# Changing a minibinder's interface with an Aeropyrum ZPR1-type protein

The target was a zinc finger ZPR1-type domain-containing protein from Aeropyrum, possibly a single domain of it: MGYTLNEQLTDITICPRCSAPSAIYRYSISSERSNEGVYVRIVYSMKCDICGYSESMRGSMPLSVAYKLRHLFIPRVKIALEKTYLLAEKLEKRA

The starting binder had 65 residues: MTKAEQIETLMALKAINMRPLRGIERAARRRGMTDEDRREIERRKREVRAAYDDAIREVAAMPDD

The predicted pose of the binder on its target:
Amino acid sequence: MGYTLNEQLTDITICPRCSAPSAIYRYSISSERSNEGVYVRIVYSMKCDICGYSESMRGSMPLSVAYKLRHLFIPRVKIALEKTYLLAEKLEKRA
Amino acid sequence: MTKAEQIETLMALKAINMRPLRGIERAARRRGMTDEDRREIERRKREVRAAYDDAIREVAAMPDD
């Protein structure tokens, strides 16, 4: 029990190859608890409908680090990170 | 999960956030960059670089597993 972050988001951005507003990206962002602490897992992909450029990545970082970067994520993810971080702090203080 | 994997994640995200800014900058230079364009593009670049570089330093300073 405790905190969870689980967001899947789709939006449009500028393609880095052709500069058109045609790159569709998807973020999947979630939190996981481990013996070492709480981590945020990110899965990202993007594809341009015009020139076919694509990229993807996946990875993880500590929740505290993701929280510090929150202003670089879209508003919905920022809000979810803020809520998850506050809950995680609360649980750590009780332990 | 290792520090190296976490740093690799942050470096990849930094690149993903910087790429569109470089595209916007190229387009602005081609049409004649205004002072407003210059200030906003440089502000966003600084924001992305500072945030991710600080995050990488923080992870690098964490204890190894």

The site ran from a target loop around Pro16, across strand residues Tyr44, Glu55 and Met57 to Pro62, to a helix bearing Val65, Lys68, Leu69 and Leu72. The binder's first helix mostly covered the strands and loop, while its second faced that helix. All structures and binding outcomes here were computed, not measured. Each design was built on the baseline, the best binder up to that point.

## 1. A12I+N17W+E47V

Binder Ala12 grazed target Met57, Asn17 grazed target Leu72, and Glu47 rested against that leucine. The predicted verdict on this variant was detrimental. Ile12 packed against target Met57 and Trp17 reached target Tyr27, but Val47 made little contact and binder Ile16 lost Met57. The added bulk may simply have displaced existing packing.

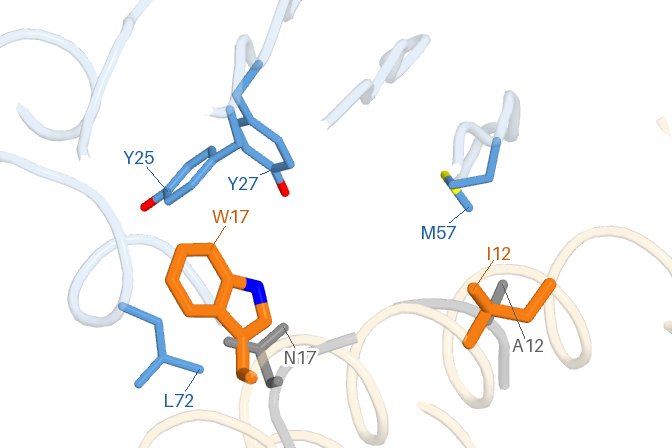
N17W and A12I, with old side chains gray, new ones orange, and target Tyr25, Tyr27, Met57 and Leu72 blue. Only one of the repeated predictions is pictured each time, with dashes for its possible hydrogen bonds; only those that persist from model to model count as bonds in the text.

## 2. Q6K+T9I+N17I

Binder Gln6 lay against target Pro62, and Asn17 brushed target Leu72. Thr9 sat on target Gly59 and Ser60, hydrogen bonding to the latter's backbone. These changes seemed to hurt predicted binding badly, and no reliable pose emerged. Isoleucine lacks threonine's hydroxyl, so losing that bond may have contributed.

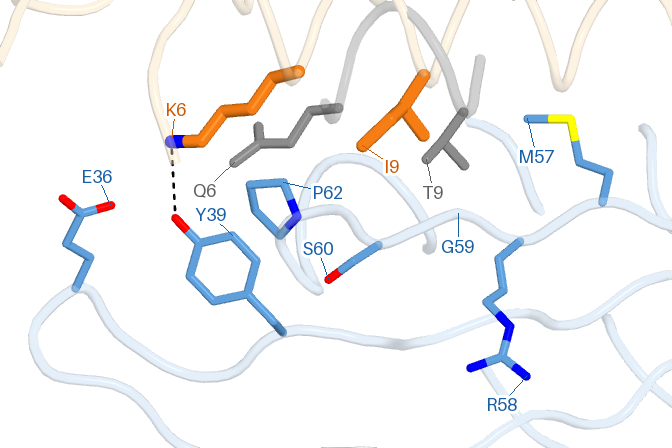
T9I and Q6K with target Gly59, Ser60 and Pro62.

## 3. Q6Y+R19W+Y52D

Binder Gln6 touched target Pro62, Arg19 met target Pro16 and formed a salt bridge with Glu55, and Tyr52 covered target Leu69 and Leu72. Modelled association was strongly disfavored relative to the baseline. The binder could not be placed with confidence. Removing a salt bridge and putting a carboxylate beside leucines were both plausible costs.

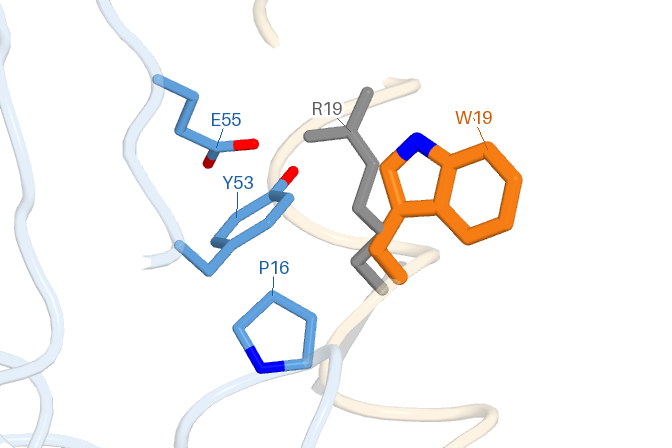
R19W, laid onto the earlier pose, with target Pro16, Tyr53 and Glu55.

## 4. M1F+L13A

Binder Met1, in the N-terminal loop, touched target Ser60, while Leu13 packed against target Met57. The pair was computed to be detrimental. Phe1 added target Tyr39, but Ala13 hardly reached Met57. Extra contact at the terminus probably could not repay thinner packing in the middle.

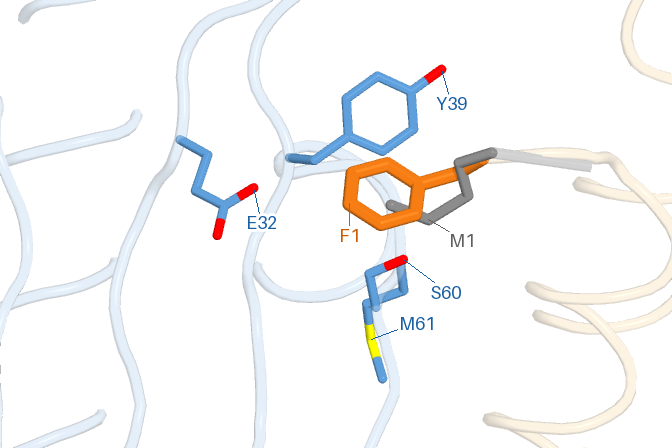
M1F with target Tyr39, Ser60 and Met61.

## 5. L10F+A51L+Y52R

Binder Leu10 sat against target Met61 and Val65. Target Leu69 and Leu72 met binder Tyr52 closely and Ala51 faintly. The prediction was that these changes hurt binding severely. No dependable pose remained to explain why, though crowding or a charge on this nonpolar patch could have been responsible.

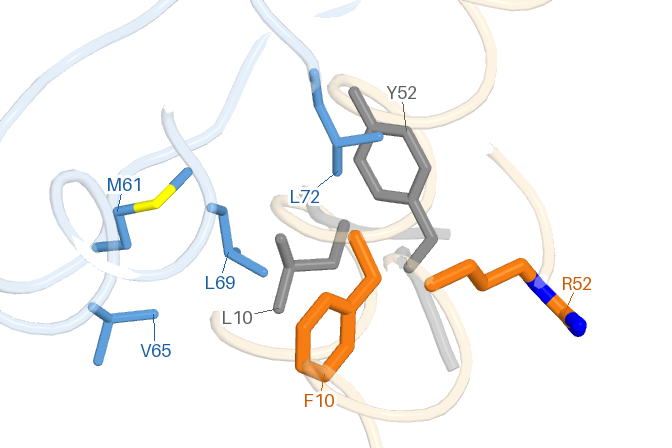
L10F and Y52R with target Met61, Val65, Leu69 and Leu72.

## 6. N17G+Y52F

Binder Asn17 skimmed target Leu72, and Tyr52 lay across target Leu69 and Leu72. With these changes, predicted association was less favorable than the baseline's. Phe52 kept both leucines, and Gly17 had no lasting partner. The contacts explained little, although glycine may have destabilized the first helix.

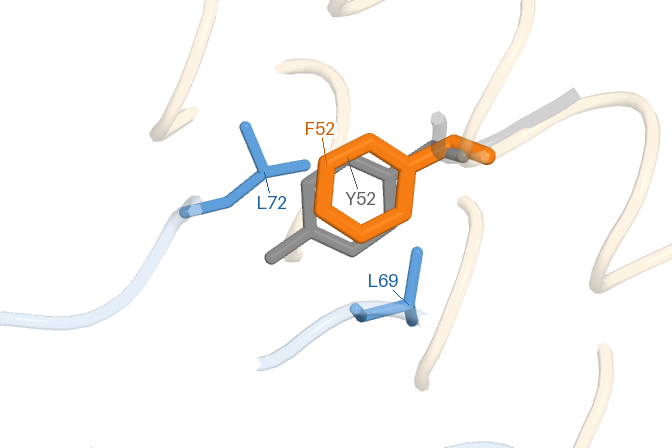
Y52F with target Leu69 and Leu72.

## 7. R26G+V59I

Binder Arg26 hydrogen bonded to the backbone of target Pro16, while Val59 lightly touched target Pro62 and Val65. The computed verdict was detrimental. Ile59 packed against Val65 and binder Gly23 bonded to target Ser19, but the arginine's bond vanished and binder Met62 left Pro62. Those losses perhaps outweighed the gains.

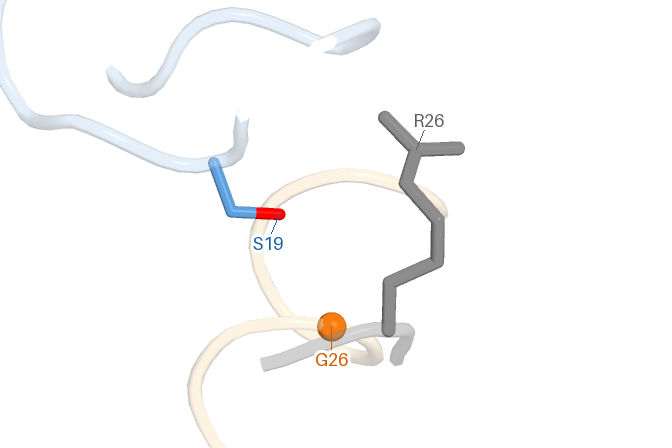
R26G with target Ser19, the old binder laid onto the new pose.

## 8. M1L+A12L+E58K

Binder Met1 touched target Ser60, Ala12 grazed target Met57, and Glu58 met target Val65 and formed a salt bridge with Lys68. The combination appeared to harm modelled binding. The pose shifted, and both new leucines gained contacts, but Lys58 had no stable partner and binder Leu13 and Ile16 came off Met57. Repulsion from target Lys68 was one possible cause.

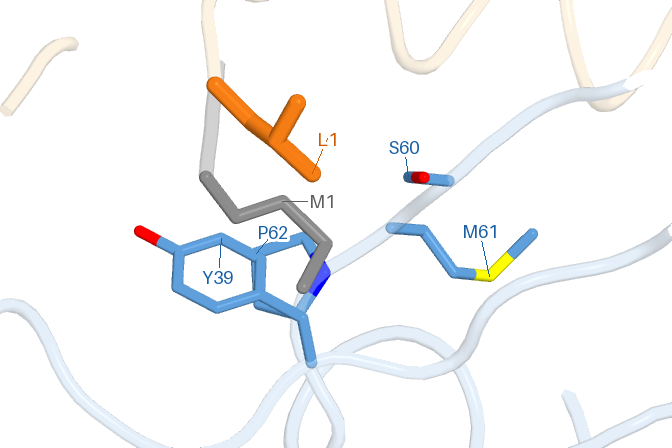
M1L with target Tyr39, Ser60, Met61 and Pro62, the old binder laid onto the new pose.

## 9. T9E+I16E+R26H

Binder Thr9 and Arg26 bonded to the target backbone at Ser60 and Pro16, respectively, and Ile16 packed against target Tyr44 and Met57. Association was predicted to be far less favorable than the baseline's. The pose became uncertain, possibly because burying carboxylates against the strands would strip them of water.

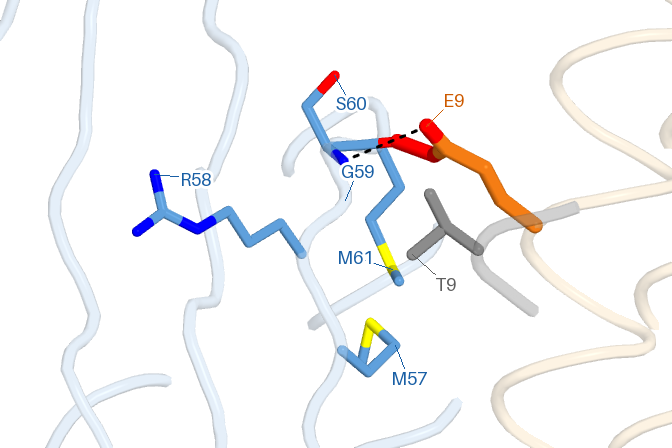
T9E with target Met57 through Met61.

## 10. L10T+E47S+D65S

Binder Leu10 contacted target Met61 and Val65, Glu47 touched target Leu72, and Asp65 sat near the like charge of target Glu36. The changes were predicted to be inconsequential, so the starting binder remained the baseline. All three new residues made little or no contact, while binder Leu13 picked up Met61. That repacking, or relief of the repulsion, may have offset the losses.

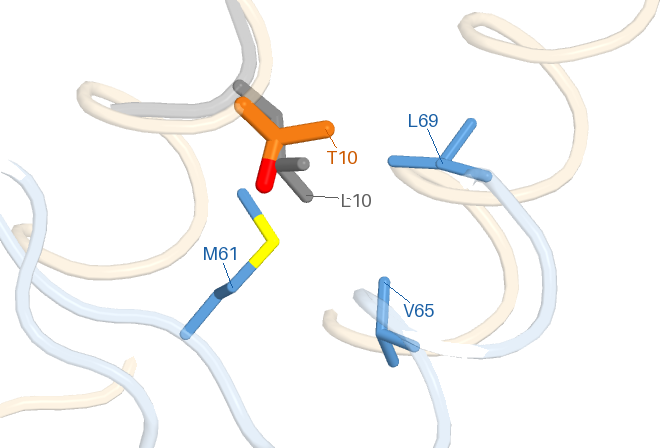
L10T with target Met61, Val65 and Leu69.

## 11. P20H+A50V

Binder Pro20, inside the first helix, grazed target Ile14, and Ala50 in the second had no regular target partner. The pair seemed to help predicted binding greatly and became the baseline.

His20 only brushed target Thr13, Ile14 and Pro16, Val50 stayed off the interface, and binder Arg19 lost its packing against Pro16, so these contacts did not explain the gain. Proline lacks the backbone NH that helices use for hydrogen bonding, and replacing it may have steadied the stretch facing the target loop. Neither change was tried alone.

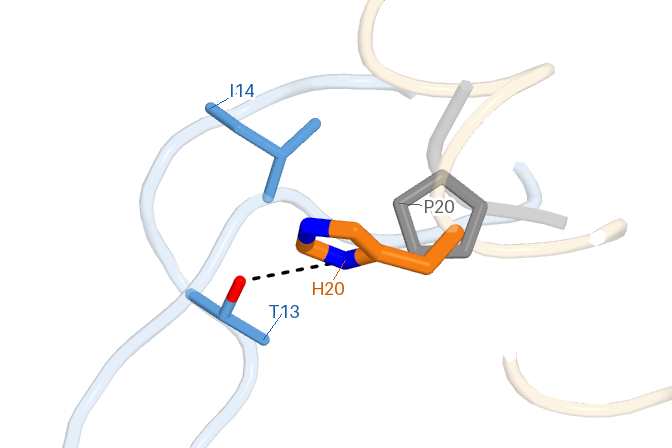
P20H with target Thr13 and Ile14.

## 12. R19L+R26W+D65R

In the new baseline, binder Arg19 bonded to target Tyr53 and Glu55, and Arg26 to target Ser19 and the backbone of Pro16 and Arg17. Binder Asp65 grazed target Glu36. Computed association was disfavored relative to the baseline. Leu19 packed around target Thr13, Ile14 and Pro16, adding a backbone bond to Thr13, and Trp26 met target Ile14 and Pro21. This apparently could not replace the arginines' polar network.

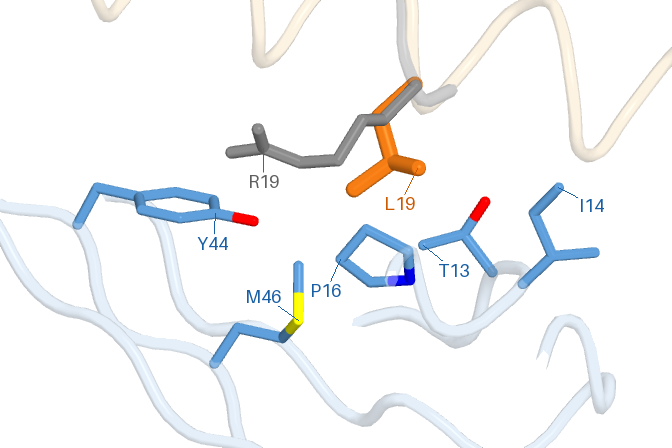
R19L with target Thr13, Ile14 and Pro16, the old binder laid onto the new pose.

## 13. M1P+A12S+A51S

Binder Met1 lay against target Ser60 and Ala12 now against target Met57, while Ala51 skimmed target Leu69 and Leu72. The predicted verdict was beneficial, and all three changes joined the baseline. Pro1 added target Tyr39, and the serines kept the alanines' contacts. A stiffer terminus might have helped, but Phe1 and Leu1 had also reached Tyr39 in losing designs, so that contact guaranteed nothing.

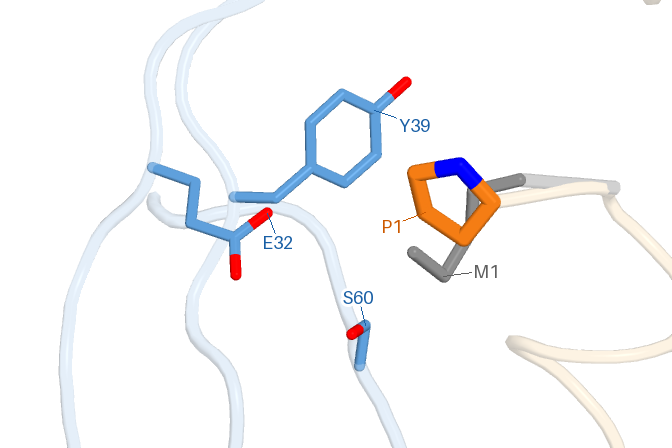
M1P with target Glu32, Tyr39 and Ser60.

## 14. T9I+I16V+R26F

Binder Thr9 bonded to target Ser60, Ile16 contacted target Tyr44, Glu55 and Met57, and Arg26 held the target loop. These changes seemed to weaken modelled binding. Ile9 spread along the strand without the hydrogen bond, Val16 kept only Tyr44, and Phe26 merely leaned on target Ser19. Lost polar bonds and reduced reach at position 16 were likely costs.

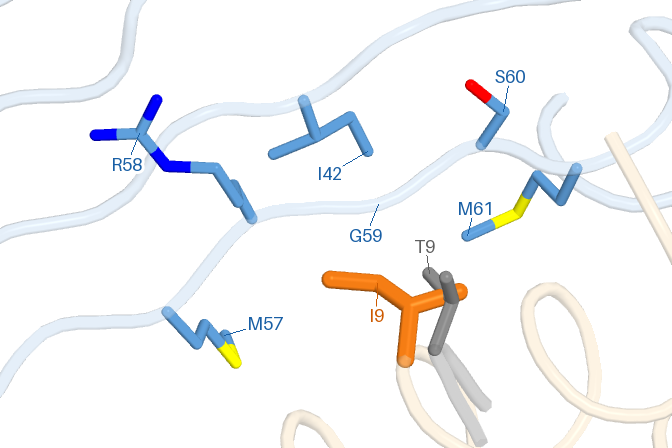
T9I with target Ile42 and Met57 through Met61.

## 15. L10K+L13I

Binder Leu10 rested on target Met61 and Val65, and Leu13 on target Met57. Predicted association fell far below the baseline's, with no trustworthy pose. Threonine had been tolerated at position 10, so lysine's charge seemed a likelier problem than losing leucine there. The branching of Ile13 may also have fitted poorly.

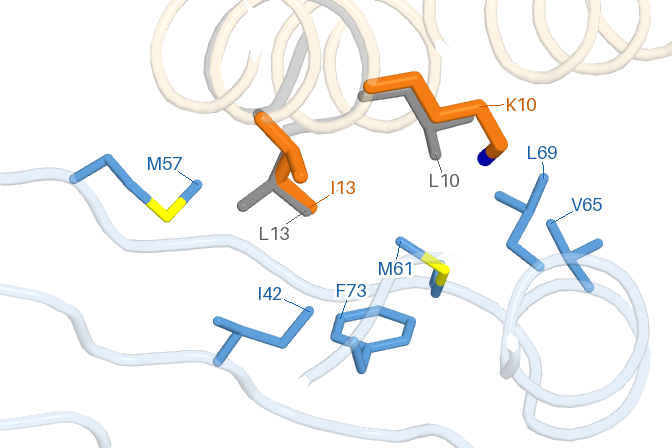
L10K and L13I with target Met57, Met61, Val65 and Leu69.

## 16. L10R+I16K+E58Y

Binder Leu10 and Ile16 covered the patches around target Met61 and Met57, and Glu58 paired with target Lys68. The variant was computed to be highly detrimental. It took a different pose, with Arg10 forming a salt bridge to target Asp49 and Tyr58 against target Ala20, Pro21 and Ile50. Charging the binder's nonpolar face probably made the original site unsuitable.

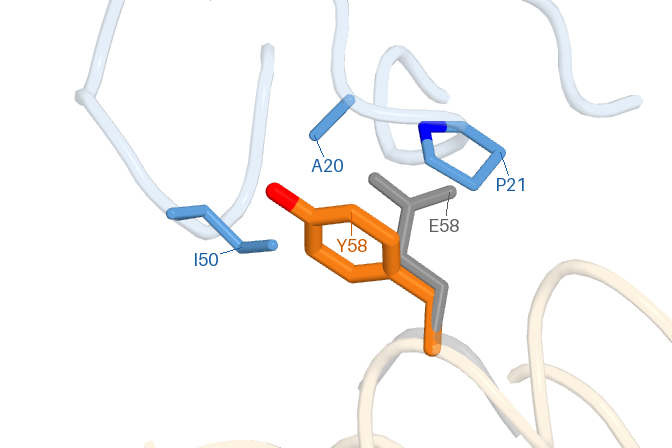
E58Y with target Ala20, Pro21 and Ile50, the old binder laid onto the new pose.

## 17. R26W+A55E

Binder Arg26 hydrogen bonded to target Pro16, Arg17 and Ser19, and Ala55 sat against target Leu69. The pair appeared to hurt predicted binding. Trp26 lay on target Ile14 and Pro21, while binder Glu55 touched target Val65 and formed a salt bridge with Lys68. The lost loop bonds, including one from binder Gly23 to Ser19, plausibly mattered more.

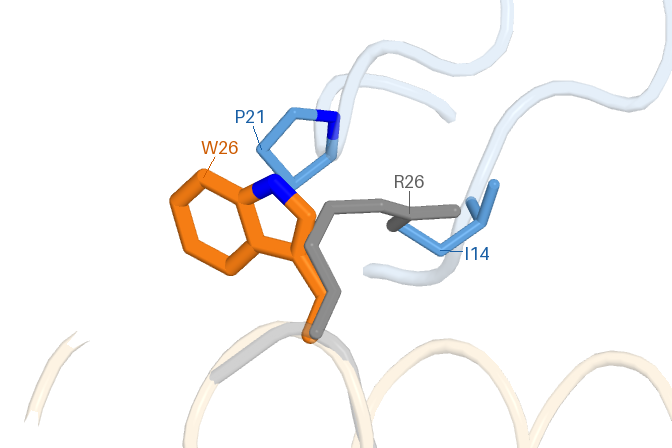
R26W with target Ile14 and Pro21, the old binder laid onto the new pose.

## 18. Q6M+R19E+V59A

Binder Gln6 touched target Tyr39 and Pro62, Arg19 bonded to target Tyr53 and Glu55, and Val59 met target Pro62. Modelled association was heavily disfavored relative to the baseline. Met6 packed against target Met61 and Pro62, but Glu19 only grazed target Pro16 and Ala59 lost contact. Reversing the charge opposite target Glu55 was a likely contributor.

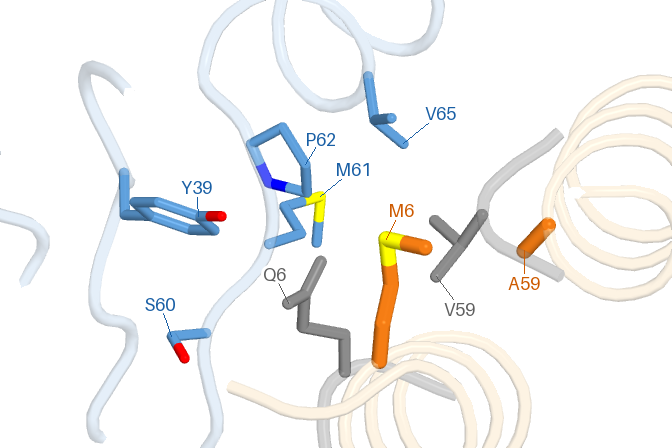
Q6M and V59A with target Tyr39, Met61, Pro62 and Val65.

## What the predictions favored

The best binder was design 13, carrying M1P+A12S+P20H+A50V+A51S: PTKAEQIETLMSLKAINMRHLRGIERAARRRGMTDEDRREIERRKREVRVSYDDAIREVAAMPDD

It was predicted to bind far better than the start, with a confidently modelled interface. Here His20 packed against target Thr13, and binder Arg30 bonded to the backbone of target Cys18.

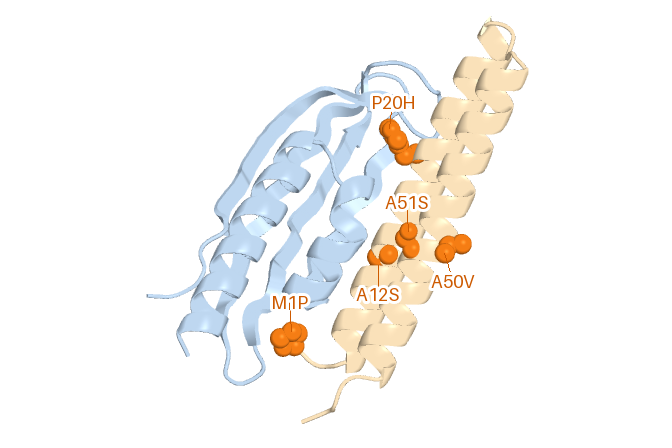
The whole final complex, with the target pale blue, the binder pale orange and side chains that differ from the start as orange spheres.

Because changes always came in groups, preferences at single positions remained inferences. The predictions favored a nonpolar center, with binder Leu13 and Ile16 around target Met57, and Tyr52 and Ala55 on the leucines of the target helix. Position 10 accepted leucine or threonine.

Around that center, they favored specific polar partners: binder Thr9 for the backbone of target Ser60, Arg19 for target Tyr53 and Glu55, Arg26 for the target loop, and Glu58 for target Lys68. The largest gain came with histidine replacing the helical Pro20, alongside Val50, and a further gain came with Pro1, Ser12 and Ser51 together.

The predictions went against designs with charges at binder positions 9, 10, 16 or 52, reversed charges at 19 or 58, or new glycines in the first helix. They also went against trading the hydrogen bonds of Thr9, Arg19 or Arg26 for hydrophobic bulk, even when it brought new contacts.